# A minibinder for the glutamine synthetase beta-grasp domain

The target is the beta-grasp domain of glutamine synthetase from Pyrococcus horikoshii, and the starting design is a helical minibinder of 70 residues.

Target sequence: KRIKFVQLIFVDINGMPKGMEVPITRLEEAIEEGIAFDGSSVPGFQGIEDSDLVFKADPSTYVEVPWDNVARVYGYIYKDGK

Starting design: SEAARYFDQASMIRGSTIMSLPPEKRKEFNKEFKEELKEKFGKEVDSEEDALEYSKIMKEVAERLKKKYN

Here is the predicted structure of the unmutated complex.
């Protein structure tokens, strides 16, 4: 089975789980460097400021959905420069 | 679907447990998780019934290992 997308799962400042989906080709970037995103792109997300956020994946959490072309990975969000 | 709901629950338990562990224990956890899941559901997921069974087993394994690693 070929995975096409990965769901990036994180908790917001209120401790609520939120996620976004990106093509699987960005998984290595999420692990090595992090993926920049705008908090306003995540429905219901209320963070510190909603711009200049970075998601960094924890690859040990990676798991594939066996009946779909999607995987999940958990990680942390931070604002560049803390 | 009911299978997706169980998978979501299992994935949350597994992911939160892994992220709470020191890095050296995460590899051990993942190895045990994969081995136990394969032992209890070692076939391909080819139907909705398979997906539901897989997801319930995944949740059971996640819950058991969460207790073991606490």
């Amino acid at each position: 089975k070929r995975i096409k997308f990965v769901q990036l799962i994180f908790v917001d400042i209120n401790g609520m789980p939120k996620g976004m989906e990106v093509p699987i080709t960005r998984l290595e970037e999420a692990i090595e460097e992090g993926i920049a995103f705008d908090g306003s792109s995540v429905p219901g997300f209320q963070g510190i400021e909603d711009s200049d956020l970075v998601f960094k994946a924890d690859p040990s959490t990676y798991v594939e959905v066996p009946w779909d072309n999607v995987a999940r990975v958990y990680g942390y969000i931070y604002k560049d420069g803390k | 679907s009911e299978a997706a709901r169980y998978f979501d629950q299992a994935s949350m338990i597994r992911g939160s447990t892994i992220m709470s562990l020191p890095p050296e224990k995460r590899k051990e956890f993942n190895k045990e998780f994969k081995e136990e899941l394969k032992e209890k559901f070692g076939k391909e997921v080819d139907s909705e019934e398979d997906a539901l069974e897989y997801s319930k087993i995944m949740k059971e394994v996640a819950e058991r290992l969460k207790k073991k690693y606490n």

Every structure here is computed, and every verdict on binding comes from a prediction of the interface rather than a measurement.

The binder lays its first helix across the target. At one end, binder F7 rests against target V63, V65, P66, W67 and R72, while binder D8 forms a salt bridge with that arginine. In the middle, binder S11 and M12 hydrogen-bond to target Y74, a strand residue, and binder R14 reaches the backbone of target T61 and Y62. Farther along, binder I18 and M19 meet target T61 and its surroundings.

From helix 2, binder R26 pairs with target D58, and binder N30 bonds to the backbone of target S60. Binder V45, in a loop, joins A51 and Y54 of helix 3 around the target's P66–W67 loop. Each round modifies the working design, meaning the best one so far.

## Round 1

With F7→Y, M12→F and G15→A, all in helix 1, the variant comes out behind the starting design in the prediction.

Tyrosine adds a hydroxyl to the ring lying against the target loop. Phenylalanine replaces a flexible methionine beside target P17, and alanine adds a methyl near target T61 and Y74. The variant has no reliable placement on the target, so its contacts cannot tell us which addition is responsible.

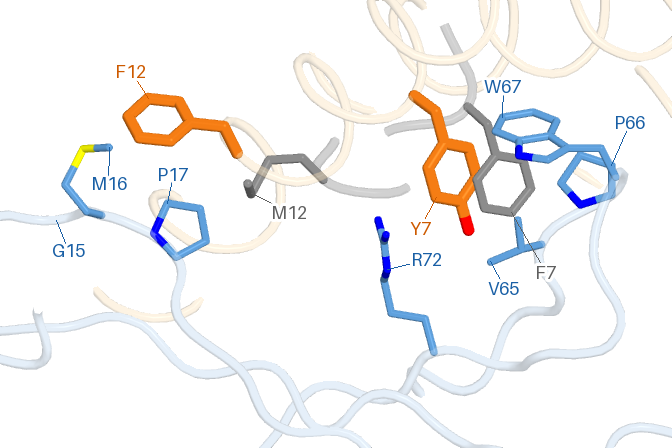
F7→Y and M12→F near target P17, W67 and R72, with old side chains in gray, new ones in orange and target residues in blue. In every panel, a dashed line is a polar contact in that particular model; the text goes by what most predictions agree on, which may be fewer bonds.

## Round 2

Pairing F7→Y with S11→T is predicted to impair binding, and the starting design stays.

Threonine retains the hydroxyl with which binder S11 bonds to target Y74, but adds a methyl close to the backbone. Both substitutions are chemically modest, yet the modelled complex becomes uncertain and offers no explanation.

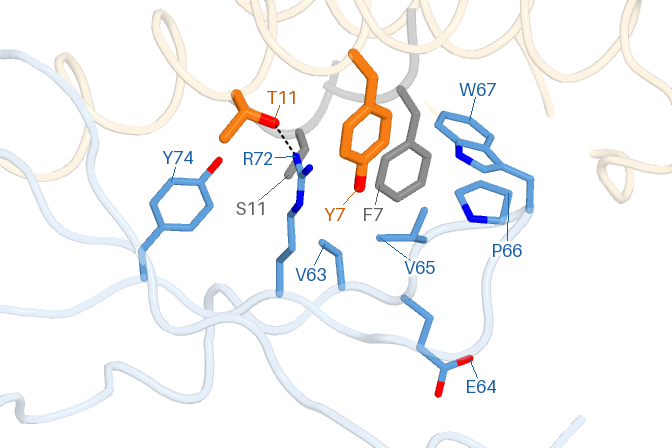
F7→Y and S11→T beside target V63 through W67, R72 and Y74.

## Round 3

The combination D8→S, M19→I and R26→S underperforms in silico.

Serine cannot replace the charge of binder D8 opposite target R72, or of binder R26 opposite target D58. Isoleucine is shorter than the methionine that spreads over target T61, Y74, G75 and Y76. Lost charge pairing and poorer packing are both plausible causes, though the new contacts are unresolved.

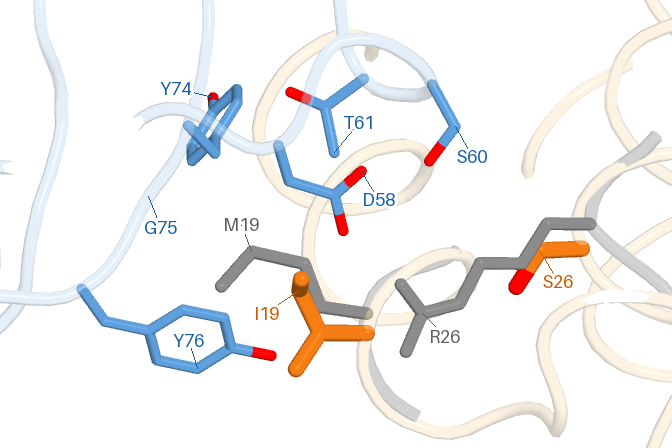
M19→I and R26→S laid onto the starting design's pose, near target D58, S60, T61 and Y74.

## Round 4

Together, F7→Y, G15→A and R26→K are predicted to improve binding greatly. All three are carried into the new working design.

Binder Y7 still lies against target V65, W67 and R72. It gives up phenylalanine's packing with target V63 and P66, but gains a hydrogen bond to the backbone of target E64. Where glycine only grazed target T61 and Y74, binder A15 now sits against both, and alanine also generally steadies a helix. Binder K26 preserves the salt bridge to target D58 and the contact with S60. Binder S11 loses its backbone hydrogen bond to target Y74.

The added bond and the better-filled gap probably help. However, Y7 and A15 also appear in round 1, which suggests that F12 is harmful there, that K26 matters here, or both.

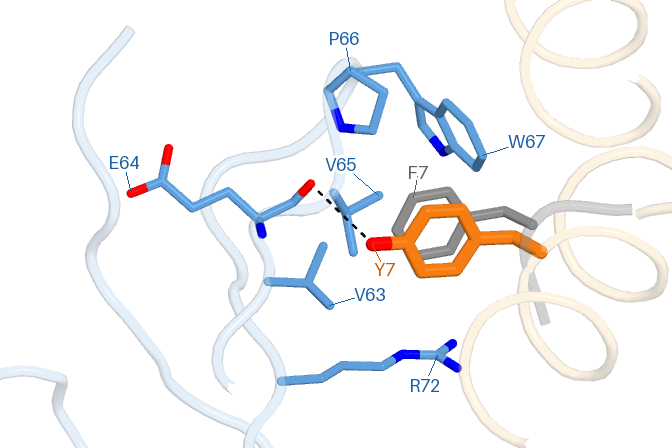
F7→Y among target E64, V65, P66, W67 and R72.

## Round 5

Introducing D8→R and A15→G gives a far poorer predicted binder than the new working design.

Arginine puts a positive charge where aspartate paired with target R72, and glycine removes the methyl resting on target T61 and Y74. Repulsion and a reopened gap are reasonable inferences, although no dependable complex emerges to confirm either.

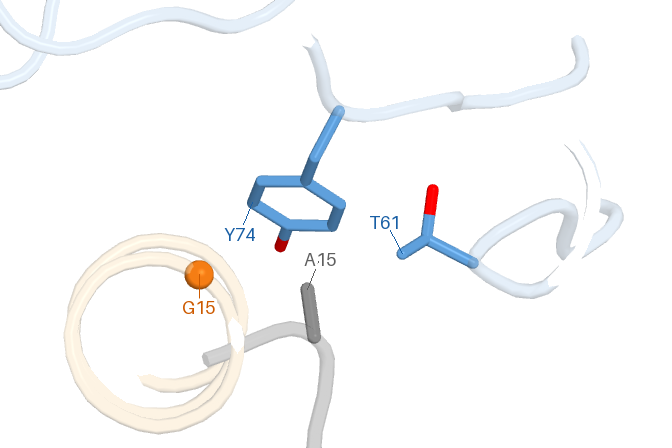
A15→G opposite target T61 and Y74.

## Round 6

The variant carrying A4→E, S11→A and I18→K comes out far behind in the prediction.

In the working design, binder S11 hydrogen-bonds to target R72 and Y74, using a hydroxyl that alanine lacks. Lysine brings charge to the place where binder I18 covers target S60 and T61, while binder A4 only brushes target W67. With the variant's position uncertain, the lost hydroxyl is just one suspect.

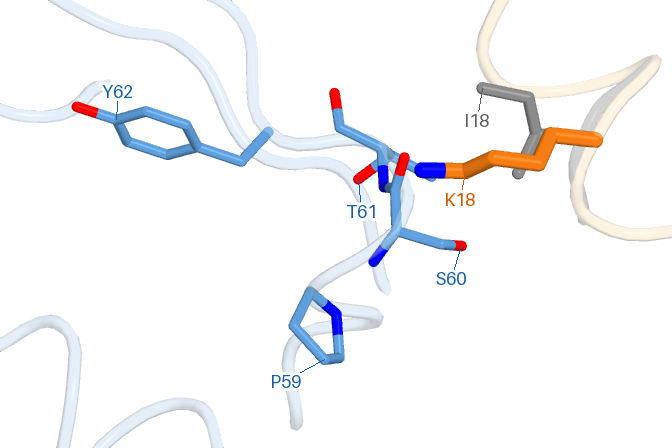
I18→K overlaid on the working design's pose, beside target P59, S60, T61 and Y62.

## Round 7

Y7→L, A15→L and N30→F are predicted to impair binding severely.

Leucine cannot make binder Y7's bond to the backbone of target E64, nor can phenylalanine make binder N30's bond to that of target S60. At binder position 15, leucine may overfill a space that accommodates alanine. These are chemical expectations, since the variant cannot be placed with confidence.

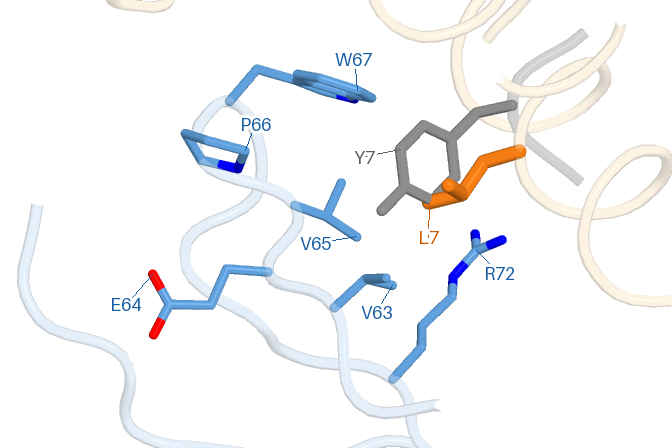
Y7→L against target V63 through W67 and R72.

## Round 8

With M12→H, R14→L and K26→N, the design underperforms by a wide margin in silico.

Histidine is more polar than the methionine touching target P17. Leucine lacks arginine's hydrogen-bond donors for the backbone of target T61 and Y62, and neutral asparagine cannot form a salt bridge with target D58. Any of these could contribute, and no trustworthy arrangement separates them.

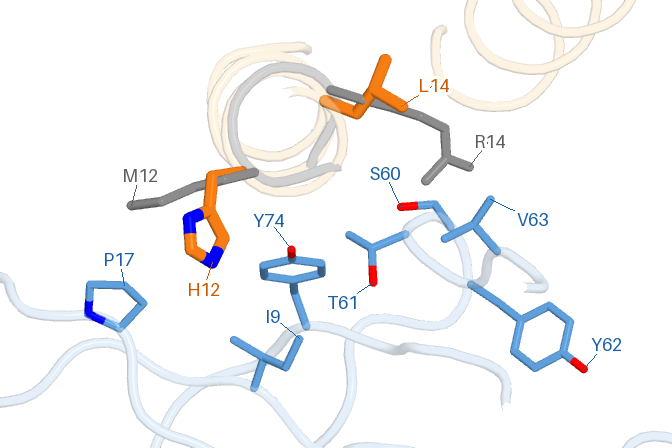
R14→L and M12→H placed on the working design's pose, near target P17, T61, Y62 and Y74.

## Round 9

Y7→R with A15→S makes a much poorer predicted binder.

Arginine trades an aromatic ring for a positive charge close to target R72. Serine places a polar group where alanine's methyl meets target T61 and Y74. Both probably suit these packing sites less well, although their actual contacts remain unknown.

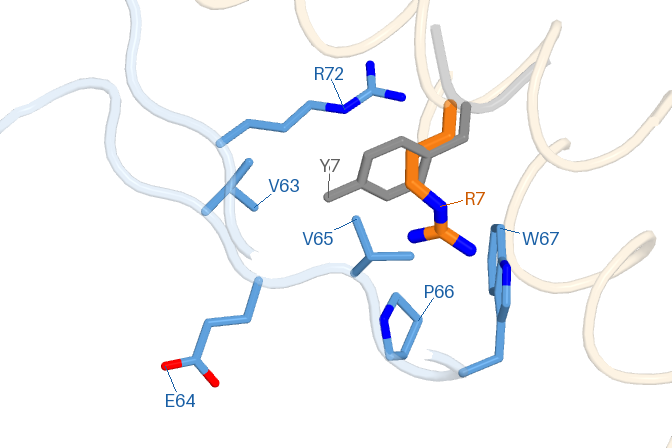
Y7→R superimposed on the working design's pose, by target E64, W67 and R72.

## Round 10

R14→Q and A51→N leave the variant far behind in the prediction.

Glutamine can donate hydrogen bonds, but it is shorter than arginine and may not span the backbone of target T61 and Y62. In helix 3, asparagine puts a larger, polar group where alanine touches target W67. The model settles on no clear binding geometry.

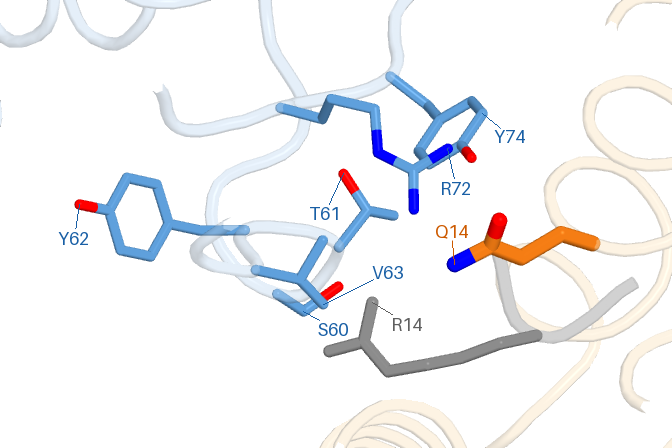
R14→Q near target S60, T61, Y62 and V63.

## Round 11

The set D8→Q, M12→L and V45→Y is predicted to impair binding sharply.

Glutamine removes the negative partner of target R72, and leucine changes the shape presented to target P17. Tyrosine may be too bulky for the spot where binder V45 meets target P66 and W67, but the complex is too uncertain to establish a clash.

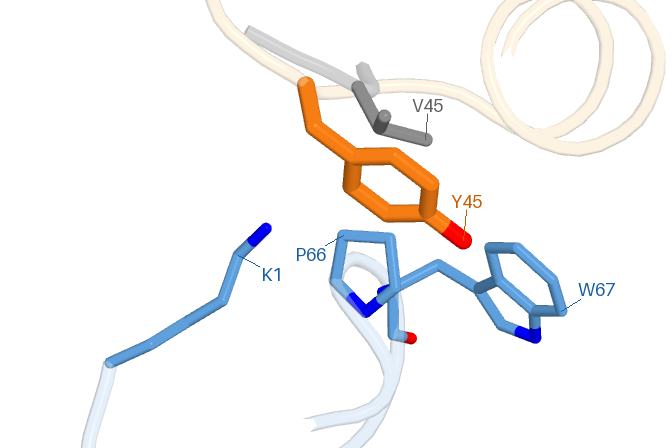
V45→Y laid onto the working design's pose, with target K1, P66 and W67.

## Round 12

A design with A3→F, S11→P and Y54→W underperforms heavily in silico.

Proline removes the hydroxyl serving target R72 and Y74 and tends to distort a helix, making it a natural suspect. The other substitutions add bulk near target W67 and P66, however, and without a credible complex neither can be cleared.

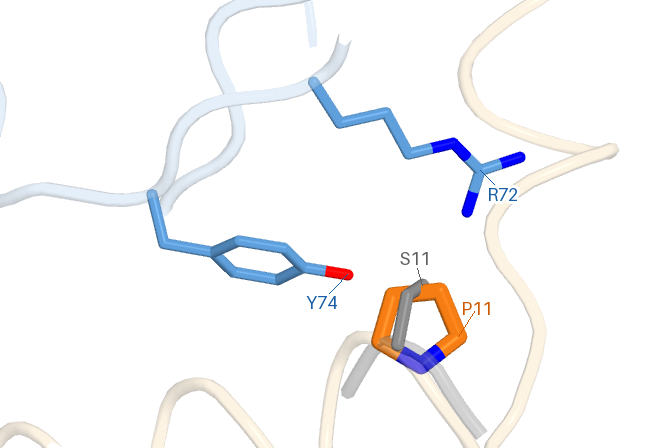
S11→P overlaid on the working design's pose, facing target R72 and Y74.

## Round 13

A4→L, Y7→V and S11→G yield a far poorer predicted binder.

Valine has neither tyrosine's reach across the target loop nor its hydroxyl for target E64. Glycine removes the side chain that bonds to target R72 and Y74 and may loosen helix 1. The new contacts are unresolved, but any packing leucine might add near target W67 evidently does not compensate.

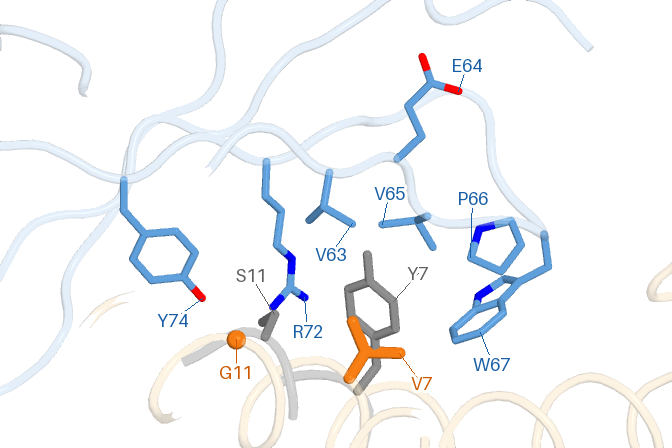
Y7→V and S11→G placed on the working design's pose, near target E64, W67, R72 and Y74.

## Round 14

After Y7→F, S11→Q and A15→G, the design comes out far behind in the prediction.

Here the new contacts can be read. Binder F7 recovers its original packing but has no bond to target E64. Binder Q11 bonds to the backbone of target T61 and touches V63 and Y74, giving up serine's hydrogen bonds to target R72 and Y74. Binder G15 hardly reaches target T61, and binder R14 no longer rests on target V63. Glutamine's new bond apparently cannot offset these combined losses.

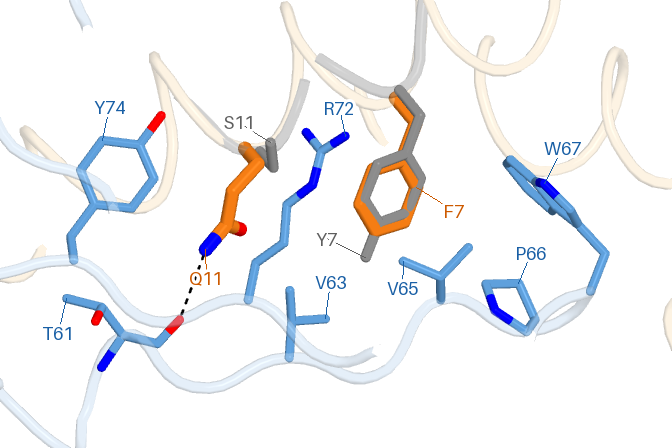
Y7→F and S11→Q with target T61, V63, W67, R72 and Y74.

## Round 15

K26→A, A51→N and Y54→F are predicted to impair binding greatly.

Alanine abolishes the charge pair with target D58, asparagine adds polarity beside target W67, and phenylalanine removes the hydroxyl from the ring touching target P66. No firm placement results. Since helix 1 is unchanged, the outcome suggests that the supporting helices matter too.

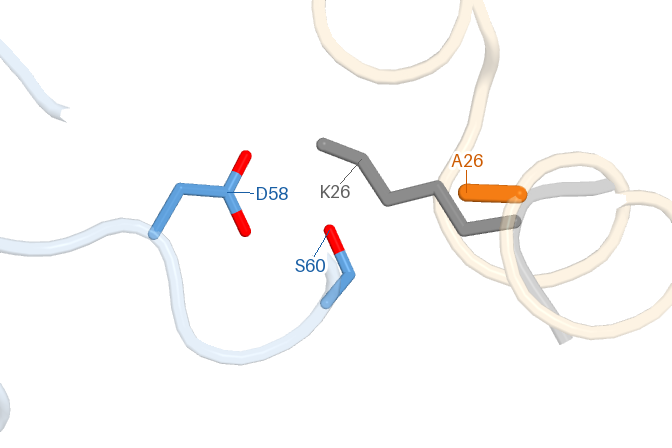
K26→A superimposed on the working design's pose, beside target D58 and S60.

## Round 16

Combining S11→T with I18→L gives a variant that outperforms the working design in silico. Both substitutions are carried forward.

Binder T11 keeps serine's hydrogen bonds to target R72 and Y74, and binder L18 covers target S60 and T61 as isoleucine did. Between them, binder R14 gains a bond to the backbone of target S60 and shifts its packing from target V63 to T61.

That adjustment may explain the gain, as may leucine's greater preference for helices. T11 is also part of the unsuccessful variant in round 2, so its value may depend on its neighbours, or L18 may supply the benefit.

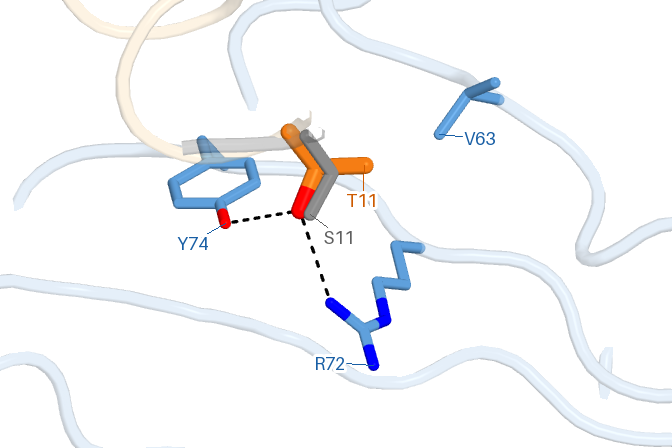
S11→T beside target V63, R72 and Y74.

## Round 17

With K26→I and M58→I, the variant is a much poorer predicted binder than the updated working design.

Isoleucine cannot reproduce lysine's salt bridge to target D58. Binder M58, in helix 3, only skims target V63, although replacing it could disturb the binder's own fold. The lost charge is the more obvious explanation, but the uncertain complex leaves it unproven.

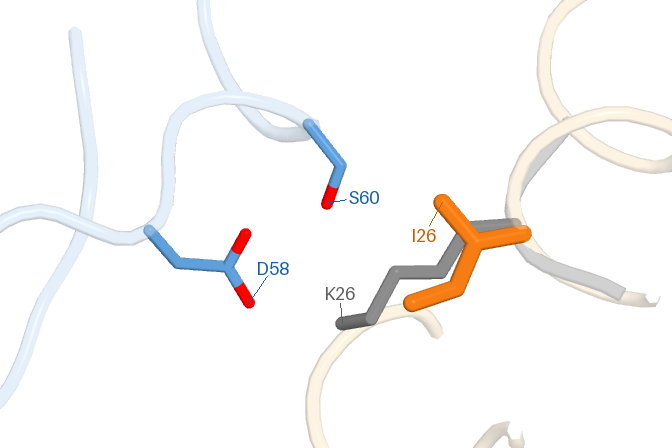
K26→I laid onto the working design's pose, near target D58 and S60.

## Round 18

The pair R14→Q and S55→T underperforms by a large margin in silico.

Binder R14 now bonds along the backbone of target S60, T61 and Y62, whereas binder S55 makes only glancing contact with target W67. The variant has no dependable placement. As in round 10, glutamine seems a poor substitute for arginine, though it again comes with a second change.

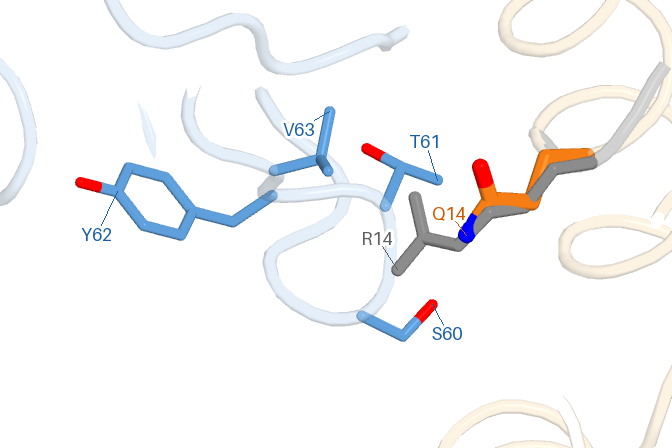
R14→Q overlaid on the working design's pose, alongside target S60 through V63.

## The final design

The best design overall comes from round 16. It carries F7→Y, S11→T, G15→A, I18→L and R26→K, and is a far better predicted binder than the start, with a confidently modelled interface.

Final sequence: SEAARYYDQATMIRASTLMSLPPEKKKEFNKEFKEELKEKFGKEVDSEEDALEYSKIMKEVAERLKKKYN

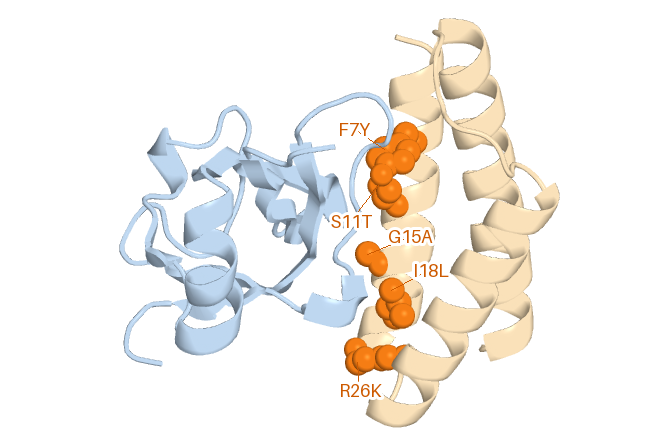
The whole final complex, with the target in pale blue, the binder in pale orange and side chains that differ from the start as orange spheres.

## What this target wants from a binder

The predictions favor a helix that combines close packing with hydrogen bonds to exposed target backbone. Binder position 7 suits tyrosine, whose ring covers the target loop while its hydroxyl reaches target E64. Position 14 suits arginine, which spans target S60 to Y62. Facing target Y74, the preferred binder residues are a small hydroxyl-bearing one at 11 and alanine at 15, flanked by methionines at 12 and 19, with leucine at 18 over target S60 and T61.

Around this core, the predictions favor an acid at binder position 8 for target R72, a base at 26 for target D58, and asparagine at 30 for the backbone of target S60. Binder V45, A51 and Y54 complete the packing around target P66 and W67.

Designs fare worse in the predictions when they remove these charges or hydrogen-bonding groups, put glycine or proline in the middle of helix 1, or enlarge the small packing residues. Because every round changes several positions, these preferences are inferences from combinations, and the best-supported choice is to keep Y7, T11, A15, L18 and K26 together on the binder.